The target is a Cupin type-2 domain-containing protein from Bacteroidia.

Target sequence: MYTTNHKKAELRPNPFNADVRVLFSDNKIDFLHLELEAGKMLAKVKIDVPAYFYTLEGNPEILVDNEKVIADIDDFQYCPAGSEHCINNPGNTKARILVIKSLD

Starting binder: GRVEGDVTLDYDAEKVSDDTRRVRYRLRMKSRNSIEGEATAKRDGDRYTITFSPDQEIDNSAKDVIEEKLNEALRQ

This is the structural model for those sequences.
């Protein structure tokens, strides 16, 4: 059995200096924990694999292509391969998002 | 060309003049996210000044990474 916590997980370096922690990663799947302080805005990026977003805390703004939602806790979004996406936290509290990417 | 590291820059630089290149780039991240775009690299002494396309939304820290990698590549 493998068990971890985002507080122990390794930081994944990124050009946005975002707090992205690797919960689990192999050649088939990434499980990532994203933490955004209040007001943190990320750049729009293109992704070449499917991604899945699940809100753990706060109210992040999630853009996928031309669609935008303000997510609540336990909300889920599917981001198709080839999409552009952007995850922002325009609110006054911390946001935490589980990000899953299917790599194959 | 390619500049590898924590993030990888793929690029294609076309000479426009003696001191200027037009660059198409793709910054690839381990997260499978990428940023693609165009820029102009103009020689300014022993470095290049990078001008990004004005209609492109790019985070400033991402611009810094792209500029650093392009200078590594083009100053060779």
């Amino acid at each position: 059995m493998y068990t971890t916590n985002h507080k122990k997980a390794e930081l994944r370096p990124n050009p946005f200096n975002a707090d992205v922690r690797v919960l689990f990663s192999d050649n088939k799947i990434d499980f990532l924990h994203l933490e955004l302080e209040a007001g943190k805005m990320l750049a729009k990026v293109k992704i070449d694999v499917p991604a899945y977003f699940y809100t753990l805390e706060g109210n992040p703004e999630i853009l996928v292509d031309n669609e935008k939602v303000i997510a609540d806790i336990d909300d889920f979004q599917y981001c198709p391969a080839g999409s552009e996406h952007c995850i922002n936290n325009p609110g006054n509290t911390k946001a935490r998002i589980l990000v899953i990417k299917s790599l194959d | 060309g390619r500049v590898e590291g924590d993030v990888t820059l793929d690029y294609d630089a076309e000479k426009v003049s003696d001191d200027t290149r037009r660059v198409r780039y793709r910054l690839r991240m381990k997260s499978r996210n990428s940023i693609e775009g165009e820029a102009t690299a103009k020689r300014d002494g022993d470095r290049y000044t990078i001008t990004f396309s004005p209609d492109q939304e790019i985070d400033n820290s991402a611009k810094d990474v792209i500029e650093e990698k392009l200078n590594e590549a083009l100053r060779q």

Structures and outcomes alike are computed, not measured, and each effect reflects how a prediction model judges the interface.

The first step edits the binder with N33T, in strand 4, and E57R, in a loop. Neither old residue has contacts to describe, because the model cannot place the starting binder reliably. The variant's predicted binding far outperforms the start, and it becomes the running best. T33 rests against target V45 and hydrogen-bonds to target K101, while R57 makes a backbone hydrogen bond with target K44. Threonine's methyl and hydroxyl plausibly suit these mixed neighbors, but the two edits share the credit.

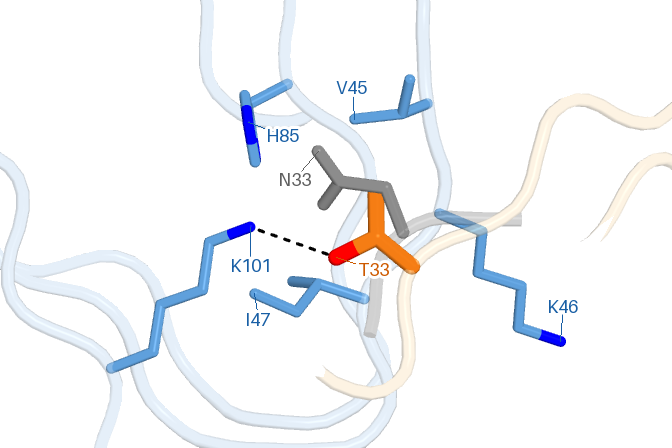
N33T near target V45, K46 and K101, with the old side chain gray, the new one orange and target residues blue. In every panel, a dashed line is a polar contact in that particular model; the text counts only contacts that most of the models share.

Next come L27I and R32K. L27, in strand 3, touches target P15, and loop residue R32 lies against target D48 and V49, bonding backbone to backbone with D48. Per the model, the pair probably lowers affinity. I27 finds no lasting contact, and K32 keeps the backbone bond but no longer packs against D48. Either loss of fit could be responsible.

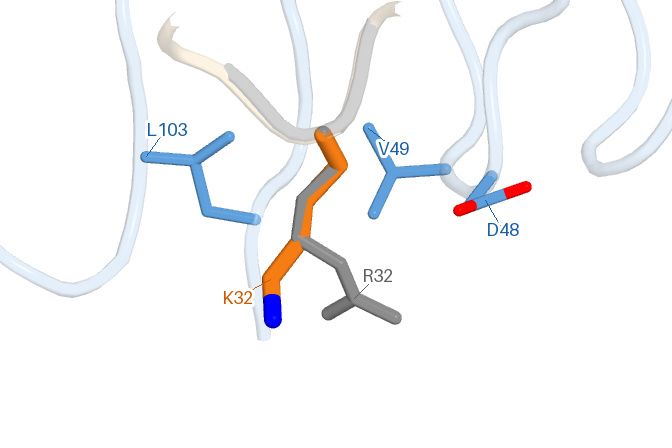
R32K beside target D48, V49 and L103.

V7F replaces a loop valine that only grazes target P15. The variant gains predicted affinity and becomes the running best. F7 spreads across target P13, N14 and P15, and binder R57 picks up target C86. Aromatic rings stack well on proline, which likely explains the gain.

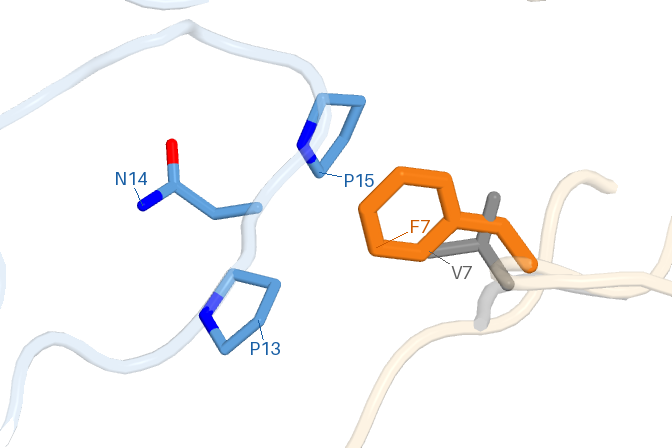
V7F beside target P13, N14 and P15.

M29V and K30D alter strand 3, where M29 touches target P15 and F16, and K30 touches target R12. This binder should bind about as avidly as the running best, which stays. V29 keeps both contacts. The new aspartate forms a salt bridge with target K101 but sits near the target's own D30, and binder S31 loses its hydrogen bonds to target R12 and D30. Gains and losses may cancel.

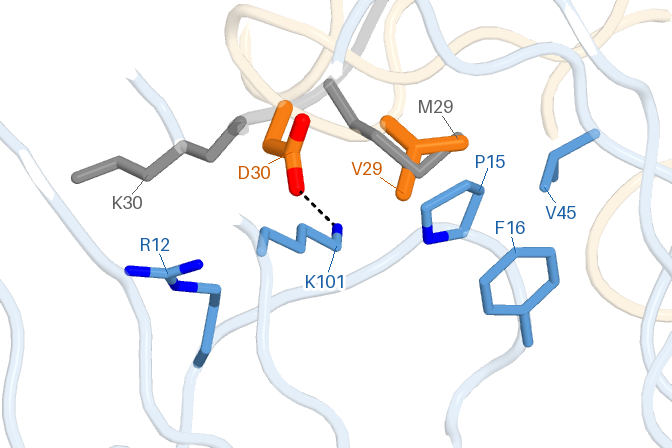
M29V and K30D near target R12, P15, F16 and K101.

R32E and D59V change two loops. R32 lies along target D48 and V49, while D59 touches target F16 and L42 and hydrogen-bonds to the backbone of target A43. The variant's predicted binding falls far below the running best. E32 brings negative charge close to D48, and V59 adds contact with target M41 but loses the hydrogen bond. Both repulsion and the missing bond are plausible costs.

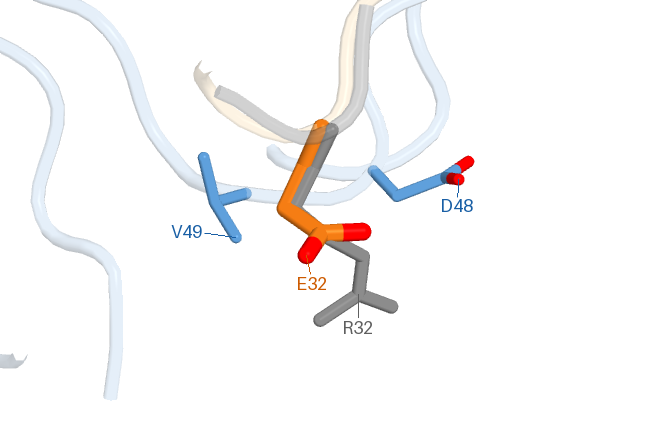
R32E beside target D48 and V49.

The next step pairs S34E with S61V. S34, in strand 4, bonds backbone to backbone with target K46. S61, in helix 1, touches target F16 and hydrogen-bonds to the backbone of target P15. Per the model, affinity probably drops. E34 preserves its backbone bond, but V61, lacking a hydroxyl, loses the bond to P15. That may be the cost, though binder R26 also loses its salt bridge to target D48.

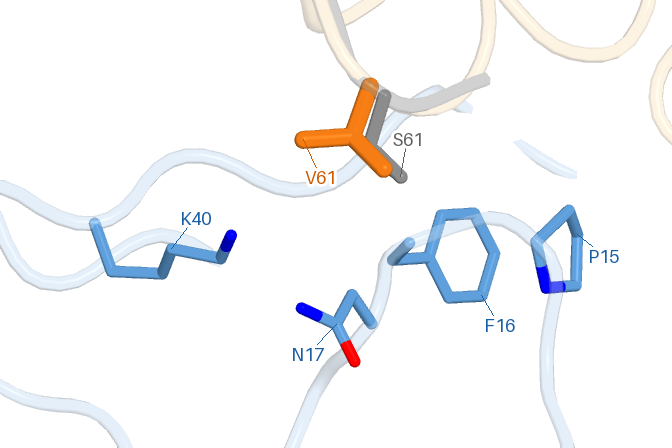
S61V beside target P15, F16 and N17.

F7I and D59L replace the ring over target P13 to P15 and the aspartate bonded to target A43. The variant loses much of its predicted affinity. I7 no longer reaches P13, L59 touches target M41 but forms no hydrogen bond, and binder R57 loses its links to target K44 and E61. Reduced coverage and lost polar contacts may both contribute.

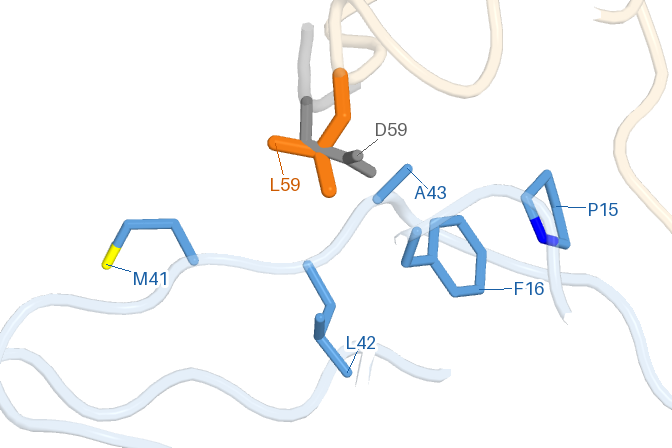
D59L beside target F16, M41, L42 and A43.

F7T and R32N exchange the same ring and the arginine along target D48 and V49. This binder should bind far less avidly than the running best. The model finds no dependable arrangement for the complex, perhaps because shorter side chains weaken two contact patches at once.

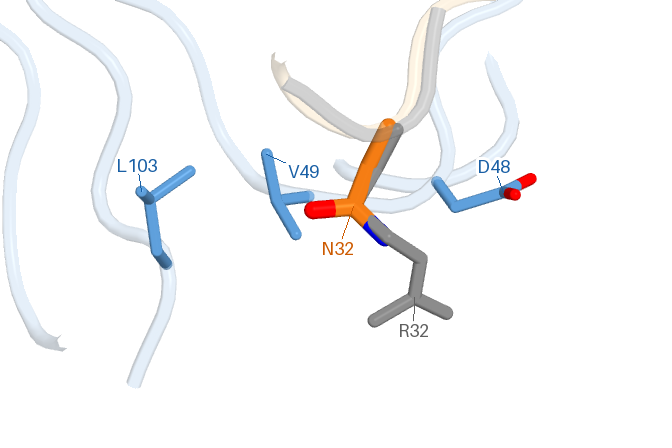
R32N with target D48, V49 and L103.

L27D and I35V affect the leucine on target P15 and a strand 4 isoleucine touching target F16 and A43. The variant's predicted binding underperforms the running best by a wide margin, and its placement becomes uncertain. A charge beside P15 and a smaller side chain beside F16 could each undermine hydrophobic packing.

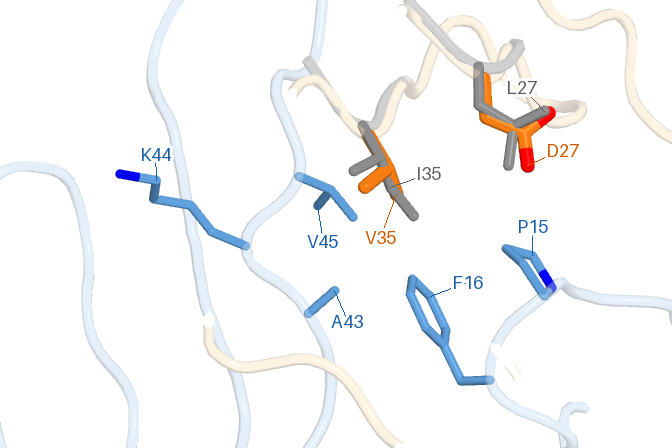
I35V and L27D with target P15, F16 and A43.

D59W alone replaces the aspartate that touches target F16 and L42 and bonds to A43. Per the model, it probably lowers affinity sharply. W59 reaches target M41, L42, A43 and C86, but gives up F16 and the hydrogen bond. Extra bulk apparently cannot replace a well-placed polar group here.

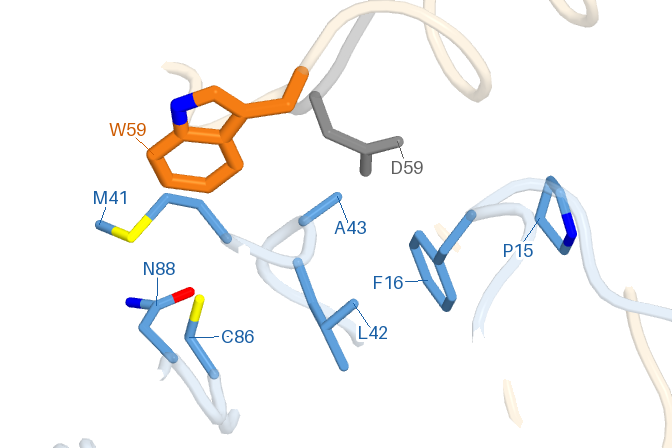
D59W among target M41, L42, A43 and C86.

I35L and D59E edit two residues that both contact target F16 and A43. The variant gains predicted affinity, and both edits enter the running best. L35 keeps F16 but leaves A43, while E59 retains the hydrogen bond to A43 and now also packs against it. Binder R57 trades its contacts with target K44, E61 and L63 for contact with target M41 and hydrogen bonds to target N88 and the L42 backbone. Glutamate's extra length may improve the fit without sacrificing polarity.

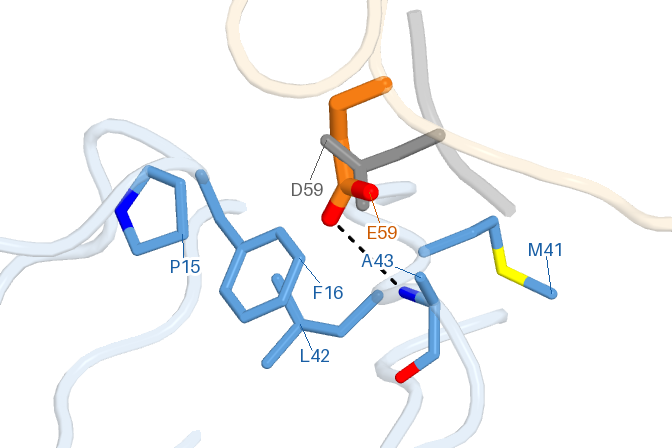
D59E beside target F16, L42 and A43.

E59N swaps that glutamate, lying against target F16, L42 and A43, for a neutral amide. This binder should bind about as avidly as the running best, so E59 stays. N59 hydrogen-bonds to the backbones of target F16, M41 and L42, and binder R57 returns to target K44. This suggests that position 59 needs backbone hydrogen bonding more than negative charge.

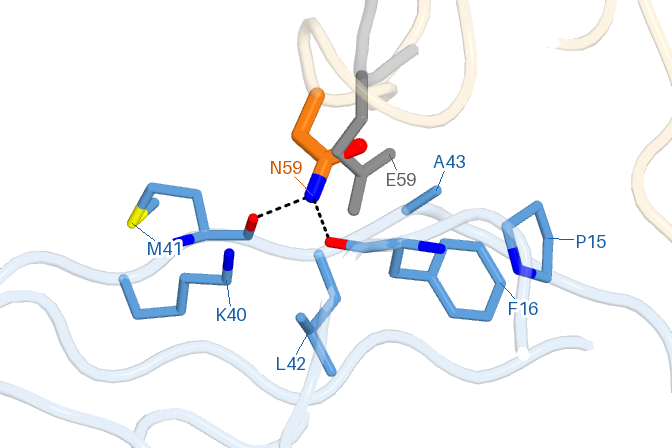
E59N beside target F16, M41, L42 and A43.

M29D and E59H replace the methionine on target P15 and F16 and the glutamate bonded to target A43. The variant's predicted binding trails the running best by far, with no reliable placement. Aspartate seems ill suited to that hydrophobic patch, and histidine may fit poorly, but their effects cannot be separated.

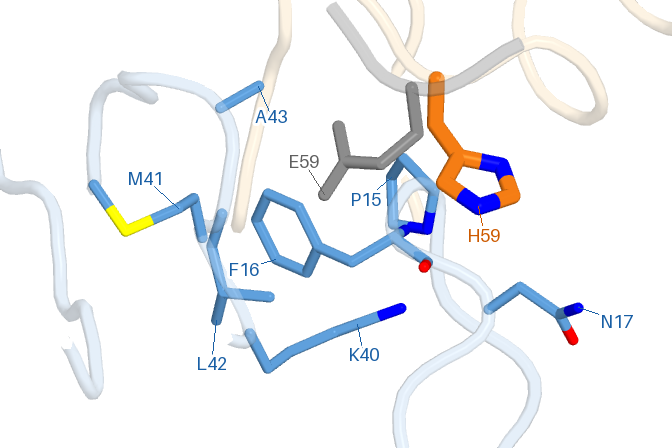
E59H with target F16, M41, L42 and A43.

L35I restores isoleucine where leucine touches target F16. Per the model, it probably lowers affinity. I35 still touches F16, but binder A62 no longer does. Leucine's branching likely organizes this patch better, suggesting that it contributed to the earlier gain.

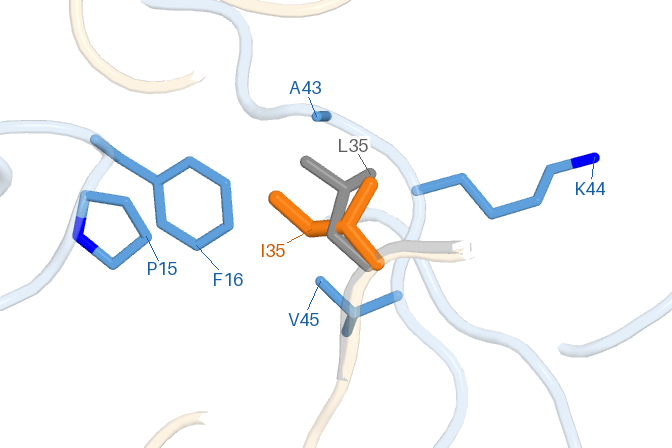
L35I near target P15, F16 and A43.

S34T and E59D alter the serine paired with target K46 and the glutamate bonded to target A43. The variant loses predicted affinity. Both hydrogen bonds survive, but D59 packs against target F16 and M41 instead of F16, L42 and A43. Shorter reach may matter, though threonine could share the blame. Binder R57 loses its contacts with target M41, L42 and N88, but that also happened with E59N at no evident cost.

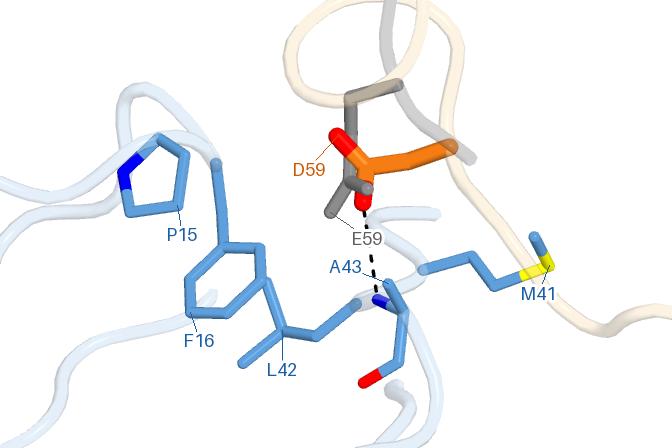
E59D beside target F16, M41 and A43.

E59I puts a branched hydrocarbon in place of the glutamate bonded to target A43. This binder should bind far less avidly than the running best. I59 still touches target F16 and L42 but makes no hydrogen bond. As with valine, leucine and tryptophan, leaving the target's backbone without this polar partner is the likely cost.

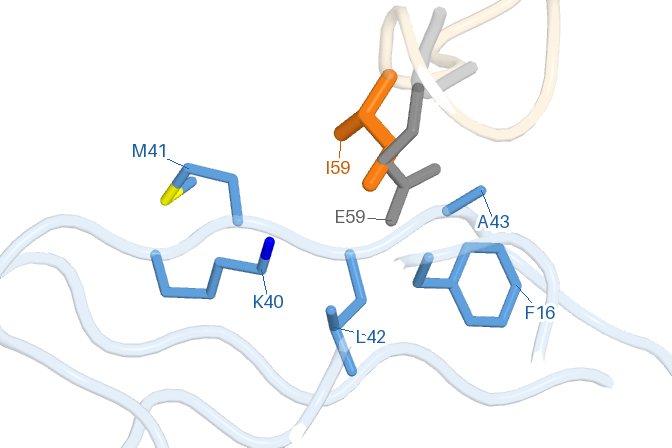
E59I beside target F16, L42 and A43.

The best design overall carries V7F, N33T, I35L, E57R and D59E. It has a confidently modelled interface and is predicted to bind far better than the start.

Final binder: GRVEGDFTLDYDAEKVSDDTRRVRYRLRMKSRTSLEGEATAKRDGDRYTITFSPDQRIENSAKDVIEEKLNEALRQ

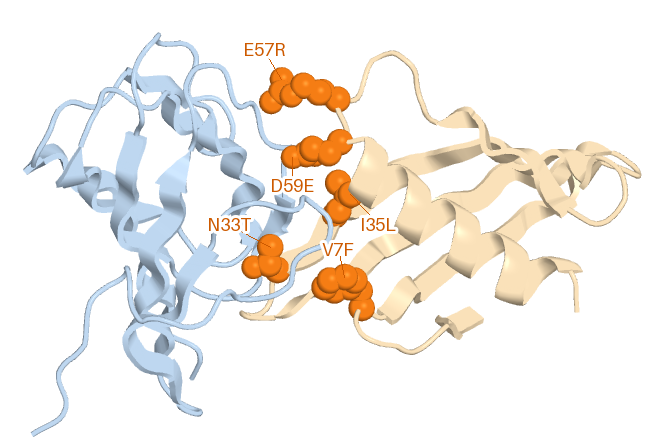
The final complex, with the target pale blue, the binder pale orange and side chains that differ from the start as orange spheres.

The predictions favor hydrophobic cover for the target's P13 to F16 loop: phenylalanine at binder position 7, leucine at 27 and 35, and methionine or perhaps valine at 29. Along target V45 to V49, they favor backbone pairing through binder R32 and S34, with T33 bridging target V45 and K101. Near target M41 to A43, they favor glutamate or asparagine at binder position 59, hydrogen-bonding to the backbone, with R57 alongside and S61 bonding to target P15.

The clearest thing to avoid is a hydrophobic side chain at 59. On weaker evidence from paired edits, the predictions also disfavor losing the ring at 7 or the hydroxyl at 61, replacing R32, especially with an acid near target D48, and placing aspartate against target P15 and F16.